Client: Here are the target and the starting binder.

Target, a putative capsid protein from Circoviridae: MAYRRRRYRVGRRRRPLLLRRRRRIFRRRVVKPLGRGSMHAKLTRVSVETVNHKGTSVWNGAFSPTDFKEFNRLIHNFESCTFRKFVIRVIPWQNVANNSTSSVPLYCIVPWHRPETLSADWDAYTSIDRAKIRSQVRPGRQMWVPNICQPGYTAGQENKTFVNSYLWKPVISRNFTTESTYPTIFGGLVAFQGDPSFEAGMSKFTIIVDAYVTFNNQNIFGV

Starting nanobody: QVQLQESGGGLVQPGGSLRLSCAASGSTISGYNMGWYRQDPGKGRELVALISRGGKTKYAGSVKGRFTISRDNAKNTVYLEMSSLKPEDTAVYYCNAGYVRGNMRSLLFWGQGTQVTVSS

This is the structural model for those sequences.
């Protein structure tokens, strides 16, 4: 509901115009046409997570493209899509510490772009450059460039050095059979502080992941 | 709430073998995913091996093929069989009882650790 007639716009739109109507909802676009059958989209996944204060918990933003319902619906009309940006929002259900002698533990959002091996040491996450630290009663938001992470090694020797290869802003081609799987896409991690010495308790969070993608229509081929 | 106690660590020469045990009390381990982690002084704990409630296993790349995790729910115990030990395997080894749901992994309960030292 939105336009000055405020009732009409469009931001939530509105109306009118009237004419109106249409001025110009285009100011905020989730989907942006690029011509030639390309489309920008925002794919959203929502989860509710419960965190026990007695131990460290980690939520790794590692997804198959198929974990987003809109990807499954849209990809059939395109040949590929490019994952450009992940935005992670952490929304606590608790908004105050309700005990005069207790504090609610912390969490952090960090740039993590590979499988998580799950460090038990909370300081391992907070020491990561660009870690964003929050109380478990405060919302947090951060964005990262997503990637595929592929392991590799140095060739030519029996003693191989293990090395990760990072493919940023990956282009994902449509699978034509159900036997093929999509690669895992990484886009950040949330670590929740916990320790056996803390007071017993639990926190709840809604975690929202917005994946910003461009769907490409290579079936047209032109160009 | 489960309490965990590790045992079986010690000094061993390179190429040697050890078996670590993690005895649980206070609750059965059958409802938990169990794991072994290791830590050098001044560093964080890193994953070594995981075994799910259903018996599926995963290993860190550095130990795959050399280490084996197993669980015996009737004895309420988890084991780590370590073979072909190398000096870089020297660490304090910790047992963990945890939970995995979707993208979330939680490290709920820890033992006190057992030292493994691999040196000539």
């Amino acid at each position: 509901m939105a336009y000055r007639r405020r009732r009409y716009r469009v931001g939530r739109r509105r109306r009118p115009l009237l004419l109106r109507r249409r001025r110009r909802i285009f100011r905020r676009r989730v989907v942006k046409p690029l011509g030639r059958g390309s489309m920008h989209a925002k794919l959203t996944r929502v989860s509710v997570e419960t965190v026990n204060h007695k131990g460290t918990s980690v939520w790794n933003g590692a997804f198959s493209p198929t974990d987003f319902k809109e990807f499954n619906r849209l990809i059939h009309n395109f040949e590929s899509c490019t994952f450009r940006k992940f935005v992670i929002r952490v929304i606590p259900w608790q908004n105050v510490a309700n005990n005069s002698t207790s504090s609610v533990p912390l969490y952090c959002i960090v740039p993590w772009h590979r499988p998580e091996t799950l460090s038990a040491d909370w300081d391992a996450y907070t020491s990561i450059d660009r870690a964003k630290i929050r109380s478990q009663v405060r919302p947090g938001r951060q964005m990262w460039v997503p990637n595929i992470c592929q392991p590799g090694y140095t060739a030519g020797q029996e003693n191989k050095t293990f090395v990760n290869s990072y493919l940023w802003k990956p282009v994902i081609s449509r699978n034509f059979t159900t036997e093929s799987t999509y690669p895992t896409i990484f886009g950040g991690l949330v670590a929740f502080q916990g320790d056996p010495s803390f007071e017993a308790g639990m926190s709840k969070f809604t975690i929202i992941v917005d994946a910003y993608v461009t769907f490409n229509n290579q079936n047209i081929f032109g160009v | 709430q489960v309490q965990l106690q590790e045992s079986g660590g010690g000094l061993v020469q390179p190429g040697g073998s050890l078996r670590l045990s993690c005895a649980a009390s206070g609750s059965t381990i059958s409802g938990y995913n169990m794991g072994w982690y290791r830590q050098d002084p001044g560093k964080g704990r890193e994953l070594v091996a995981l075994i799910s409630r259903g018996g599926k296993t995963k290993y860190a790349g550095s130990v795959k093929g050399r280490f084996t995790i197993s669980r015996d729910n009737a004895k309420n115990t988890v084991y780590l069989e370590m073979s072909s030990l190398k000096p870089e395997d020297t660490a304090v080894y910790y047992c963990n009882a945890g939970y995995v749901r979707g993208n979330m992994r939680s490290l709920l309960f820890w033992g006190q650790g057992t030292q493994v030292t691999v040196s000539s």

Where does the nanobody sit?

Consultant: Its CDR3 loop runs along the target strand around Val58, pairing backbone to backbone with Thr56, Val58 and Asn60, and reaches the target loop holding Leu118 and Ala120. Numbering is sequential along each chain, with no antibody scheme. All structures and binding effects here are computed predictions, not measurements.

Client: What does Met104→Phe do in the binder?

Consultant: It ranks about the same. Met104 lies against the target's Glu49, Ser57, Val58, Trp59 and Phe192. The ring gains Val51 but gives up Val58 and Trp59, apparently an even trade.

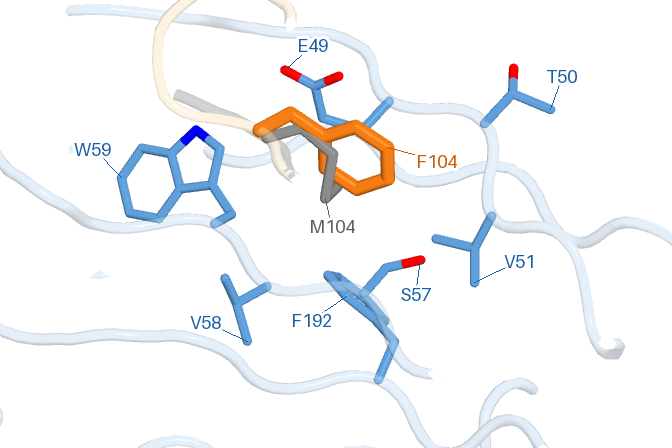
Met104→Phe near target Val51, Trp59 and Phe192, with the old side chain gray, the new one orange and target residues blue. Only one of the repeated predictions is pictured each time, with dashes for its possible hydrogen bonds; the text counts only contacts that most of the models share.

Client: And Arg105→Tyr?

Consultant: The ranking hardly moves. Both residues touch target Leu118 and hydrogen-bond to Val58 through the backbone, so the charge seems dispensable.

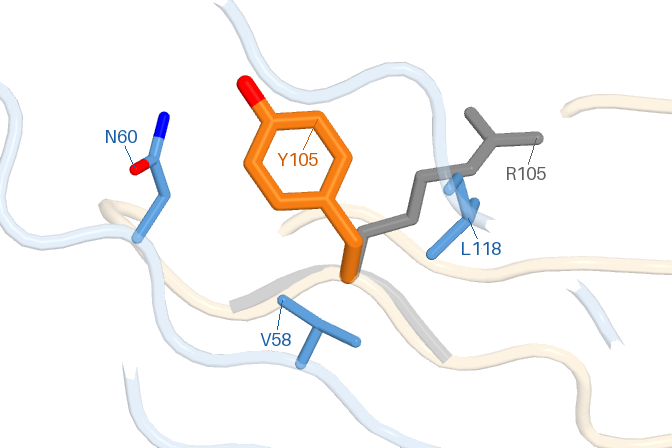
Arg105→Tyr beside target Val58, Asn60 and Leu118.

Client: What about Arg105→Gly with Leu108→His?

Consultant: That design ranks far worse, with no reliable binding pose. The original residues touch target Leu118 and Asn52, respectively. Glycine may loosen the paired backbone, but histidine could also be responsible.

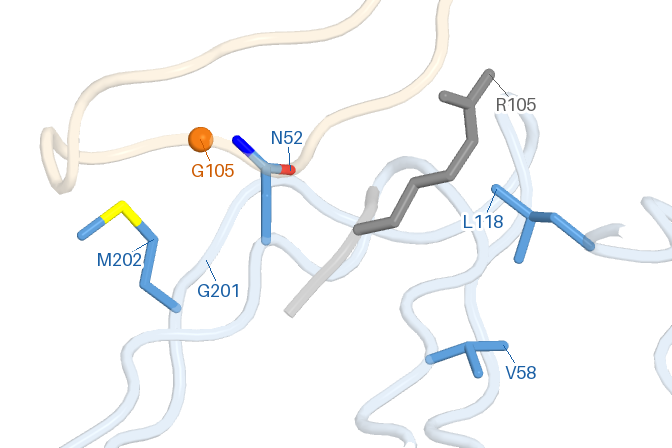
Arg105→Gly, overlaid on the earlier design's pose, near target Val58 and Leu118.

Client: How do Arg101→Asn and Leu107→Tyr fare together?

Consultant: They rank better, and the design becomes the current lead. Arg101 only grazes target Glu49, and asparagine finds no lasting partner. Tyr107 keeps the backbone bond to target Thr56 and rests on Thr56, Ser119 and Ala120, where leucine touches Leu118 and Ala120. The broader ring plausibly helps, though the mutations arrive together.

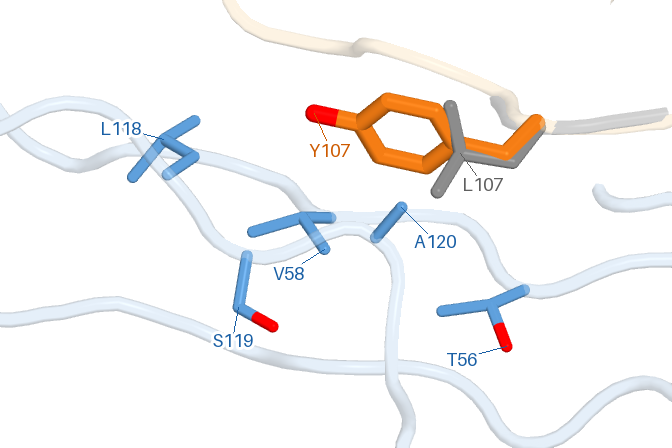
Leu107→Tyr among target Thr56, Leu118, Ser119 and Ala120.

Client: What happens with Asn103→Asp?

Consultant: It ranks worse than the current lead. Aspartate turns a hydrogen bond with target Arg45 into a salt bridge, but loses contact with Phe63 and a bond to Asn60's backbone. Unlike asparagine, its side chain cannot donate hydrogen bonds, and a charge may sit poorly beside target Trp59.

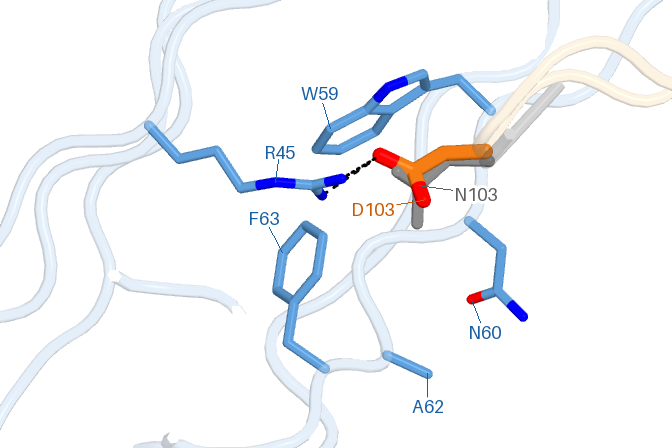
Asn103→Asp near target Arg45, Trp59, Asn60 and Phe63.

Client: And Asn103→Tyr?

Consultant: This one ranks level with the current lead. Tyrosine also loses that extra bond to Asn60, but lies against the target's Arg45, Trp59, Asn60 and Phe63 and hydrogen-bonds to Asp67, which may compensate.

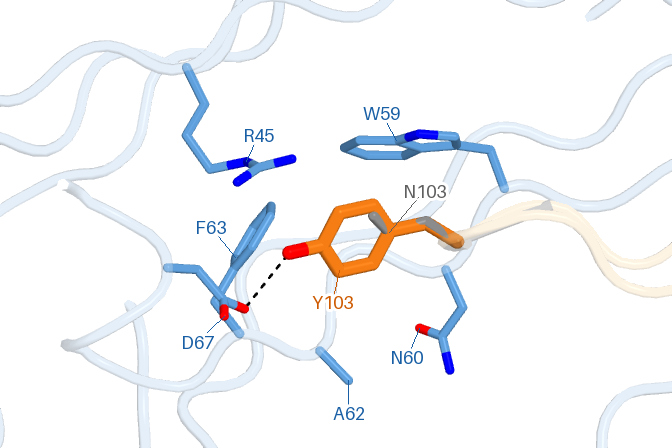
Asn103→Tyr near target Arg45, Trp59, Phe63 and Asp67.

Client: Suppose we combine Asn103→Arg, Tyr107→Phe and Leu108→Asn.

Consultant: The combination ranks worse. Arg103 forms a salt bridge with target Asp67, but brings positive charge close to target Arg45. Phe107 keeps tyrosine's contacts and adds Leu118, while Asn108 still touches Asn52. Repulsion is a plausible cause, though no mutation is isolated.

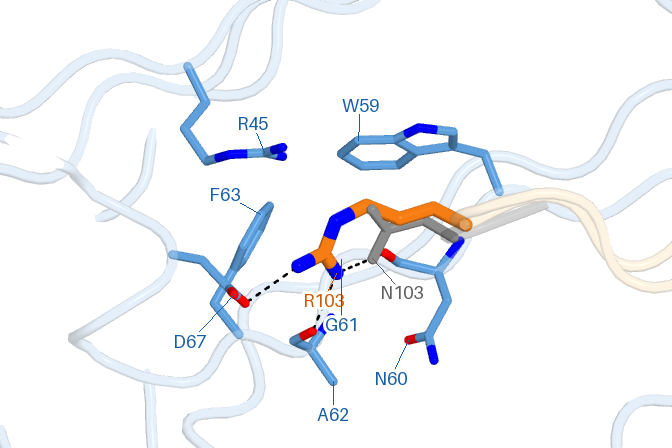
Asn103→Arg near target Arg45, Asn60 and Asp67.

Client: What of Met104→Phe, Ser106→Asn and Tyr107→Leu?

Consultant: Together they rank far worse. Phe104 trades target Val58 for Val51, Asn106 keeps serine's hydrogen bond to Ser57, and Leu107 loses the packing against Thr56 and Ser119. Losing the ring at 107 may matter, but these contacts don't explain so large a drop.

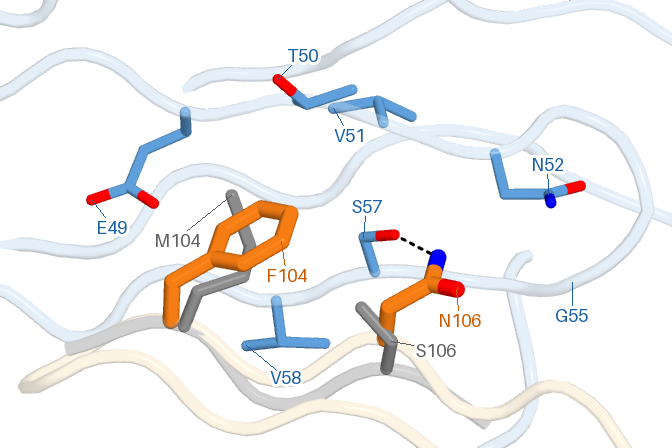
Met104→Phe and Ser106→Asn near target Glu49, Val51 and Ser57.

Client: And Ser52→Thr, Met104→Phe and Arg105→Ile?

Consultant: This design ranks better and takes over as the current lead. In CDR2, Thr52 reaches target Thr117, where serine has no stable contact. Phe104 keeps all of methionine's partners and adds Val51. Ile105 holds the Val58 backbone bond and restores contact with Leu118. The binder's Tyr37 and Leu50 also engage that target loop. Phe104 alone makes no difference in the starting design, so the gain may need the combination.

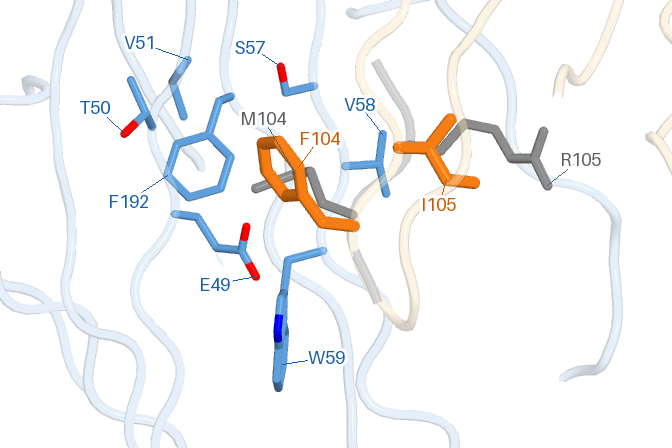
Met104→Phe and Arg105→Ile near target Val51, Val58, Trp59 and Phe192.

Client: How about Lys56→Asp, Asn103→Thr and Tyr107→Leu?

Consultant: The result ranks far worse, and no dependable pose emerges. In the current lead, Lys56 only brushes target Thr117, Asn103 bonds to the backbone of Asn60 and Ala62, and Tyr107 spans Thr56 to Ala120. Disturbing both ends of the paired stretch may be too much, but the blame can't be divided.

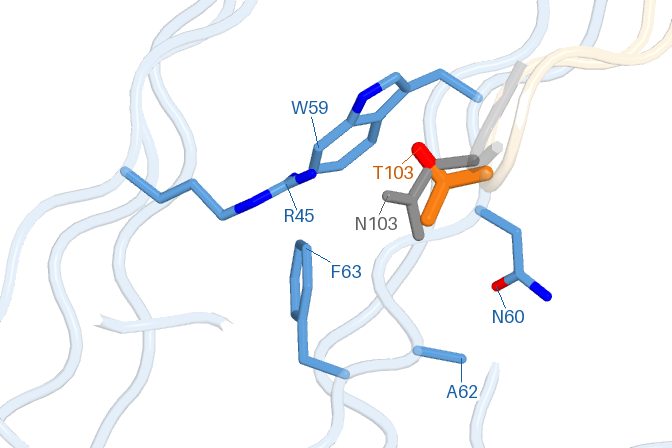
Asn103→Thr near target Trp59, Asn60 and Ala62.

Client: What does Asn101→Arg do?

Consultant: It leaves the ranking essentially unchanged, although arginine forms a salt bridge with target Glu49 where asparagine has no regular partner. This hints that Tyr107 supplies the earlier gain from that pair of mutations.

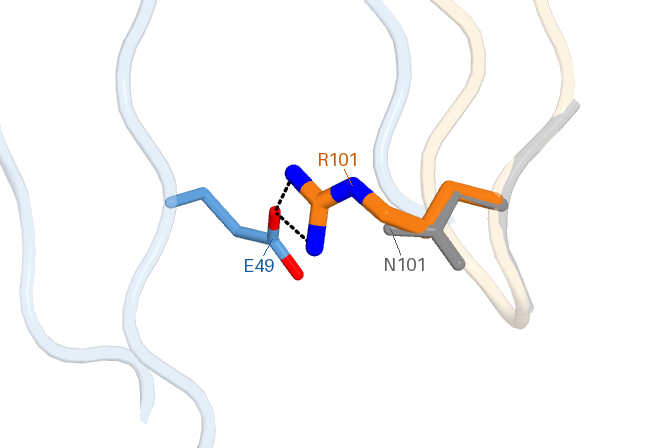
Asn101→Arg beside target Glu49.

Client: And Asn103→Pro with Leu108→Glu?

Consultant: The pair ranks far worse, with no trustworthy pose. Proline lacks a backbone NH, so it could break the pairing with target Asn60. Glutamate puts a charge where leucine rests on target Asn52 and Lys54. Either could contribute.

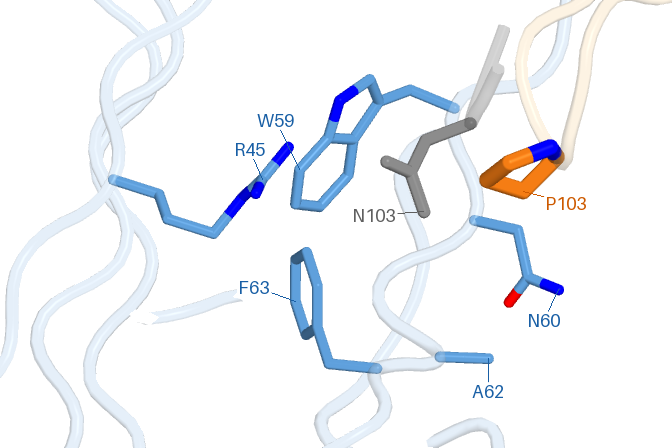
Asn103→Pro, overlaid on the earlier design's pose, near target Trp59, Asn60 and Ala62.

Client: What about Leu108→Asn alone?

Consultant: It ranks better, giving a new current lead. Asparagine touches the same target residues, Asn52 and Lys54, and may suit these polar neighbours more than leucine. The binder's Trp110 gains a hydrogen bond to Lys54's backbone, Phe104 reaches Thr50 and Tyr107 reaches Leu118, while a few other contacts lapse. The loop seems to resettle.

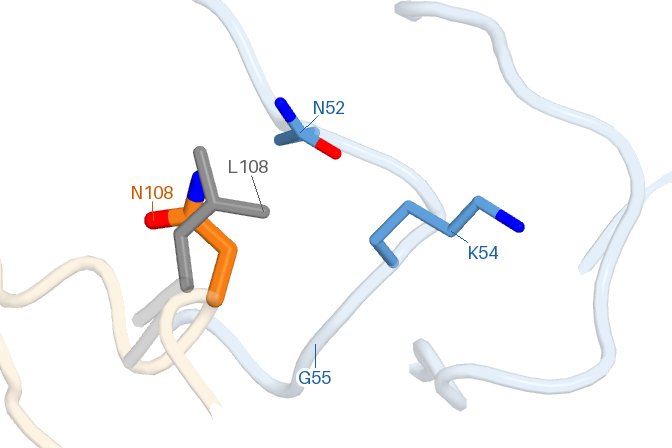
Leu108→Asn beside target Asn52, Lys54 and Gly55.

Client: And Ser106→Gln?

Consultant: There is no real change in rank. Serine only skims target Thr56 and Ser57, and glutamine's new hydrogen bond to Thr50's backbone brings no evident benefit. The current lead stays.

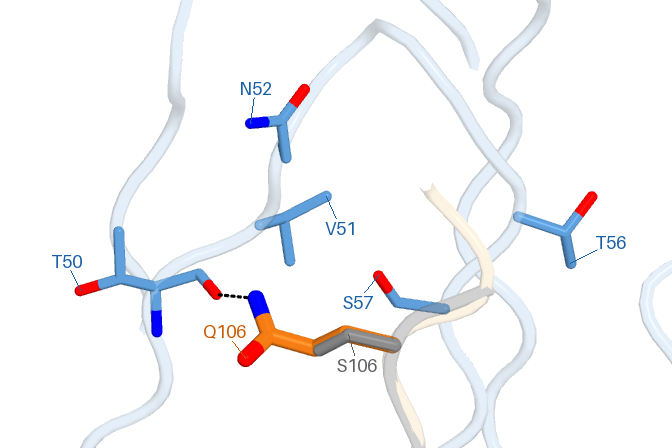
Ser106→Gln near target Thr50, Thr56 and Ser57.

Client: Which design is best overall?

Consultant: The one carrying Ser52→Thr, Arg101→Asn, Met104→Phe, Arg105→Ile, Leu107→Tyr and Leu108→Asn. It ranks far better than the start, with a confidently predicted interface.

Its sequence: QVQLQESGGGLVQPGGSLRLSCAASGSTISGYNMGWYRQDPGKGRELVALITRGGKTKYAGSVKGRFTISRDNAKNTVYLEMSSLKPEDTAVYYCNAGYVNGNFISYNFWGQGTQVTVSS

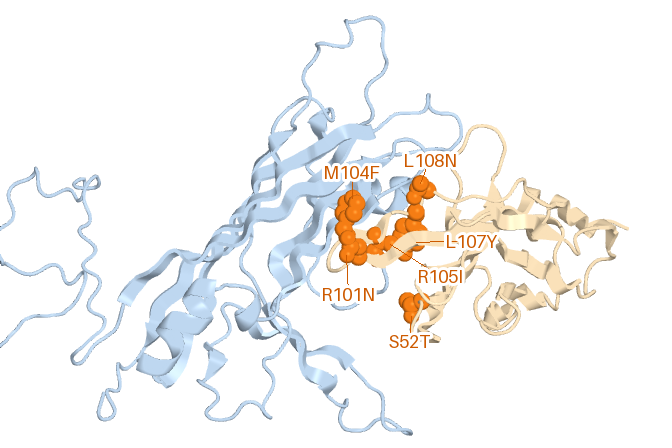
The final complex, with the target pale blue, the binder pale orange and the mutated side chains as orange spheres.

Client: So what does this target want from a binder?

Consultant: The predictions favor backbone pairing from binder positions 103, 105 and 107 to target Asn60, Val58 and Thr56. On that scaffold they favor neutral asparagine or tyrosine at 103, a large hydrophobic residue at 104 against target Trp59 and Phe192, and tyrosine at 107 against Leu118 through Ala120. Isoleucine fits 105, though arginine and tyrosine are tolerated, and asparagine beats leucine at 108. The binder's Tyr37, Leu50, Lys58 and Trp110 help hold the target's Glu116 to Ala120 loop.

They disfavor aspartate at 103. With less certainty, since these come in combinations, avoid arginine, threonine or proline there, glycine at 105, leucine at 107, and histidine or glutamate at 108. An added salt bridge or hydrogen bond is not enough by itself to improve predicted binding.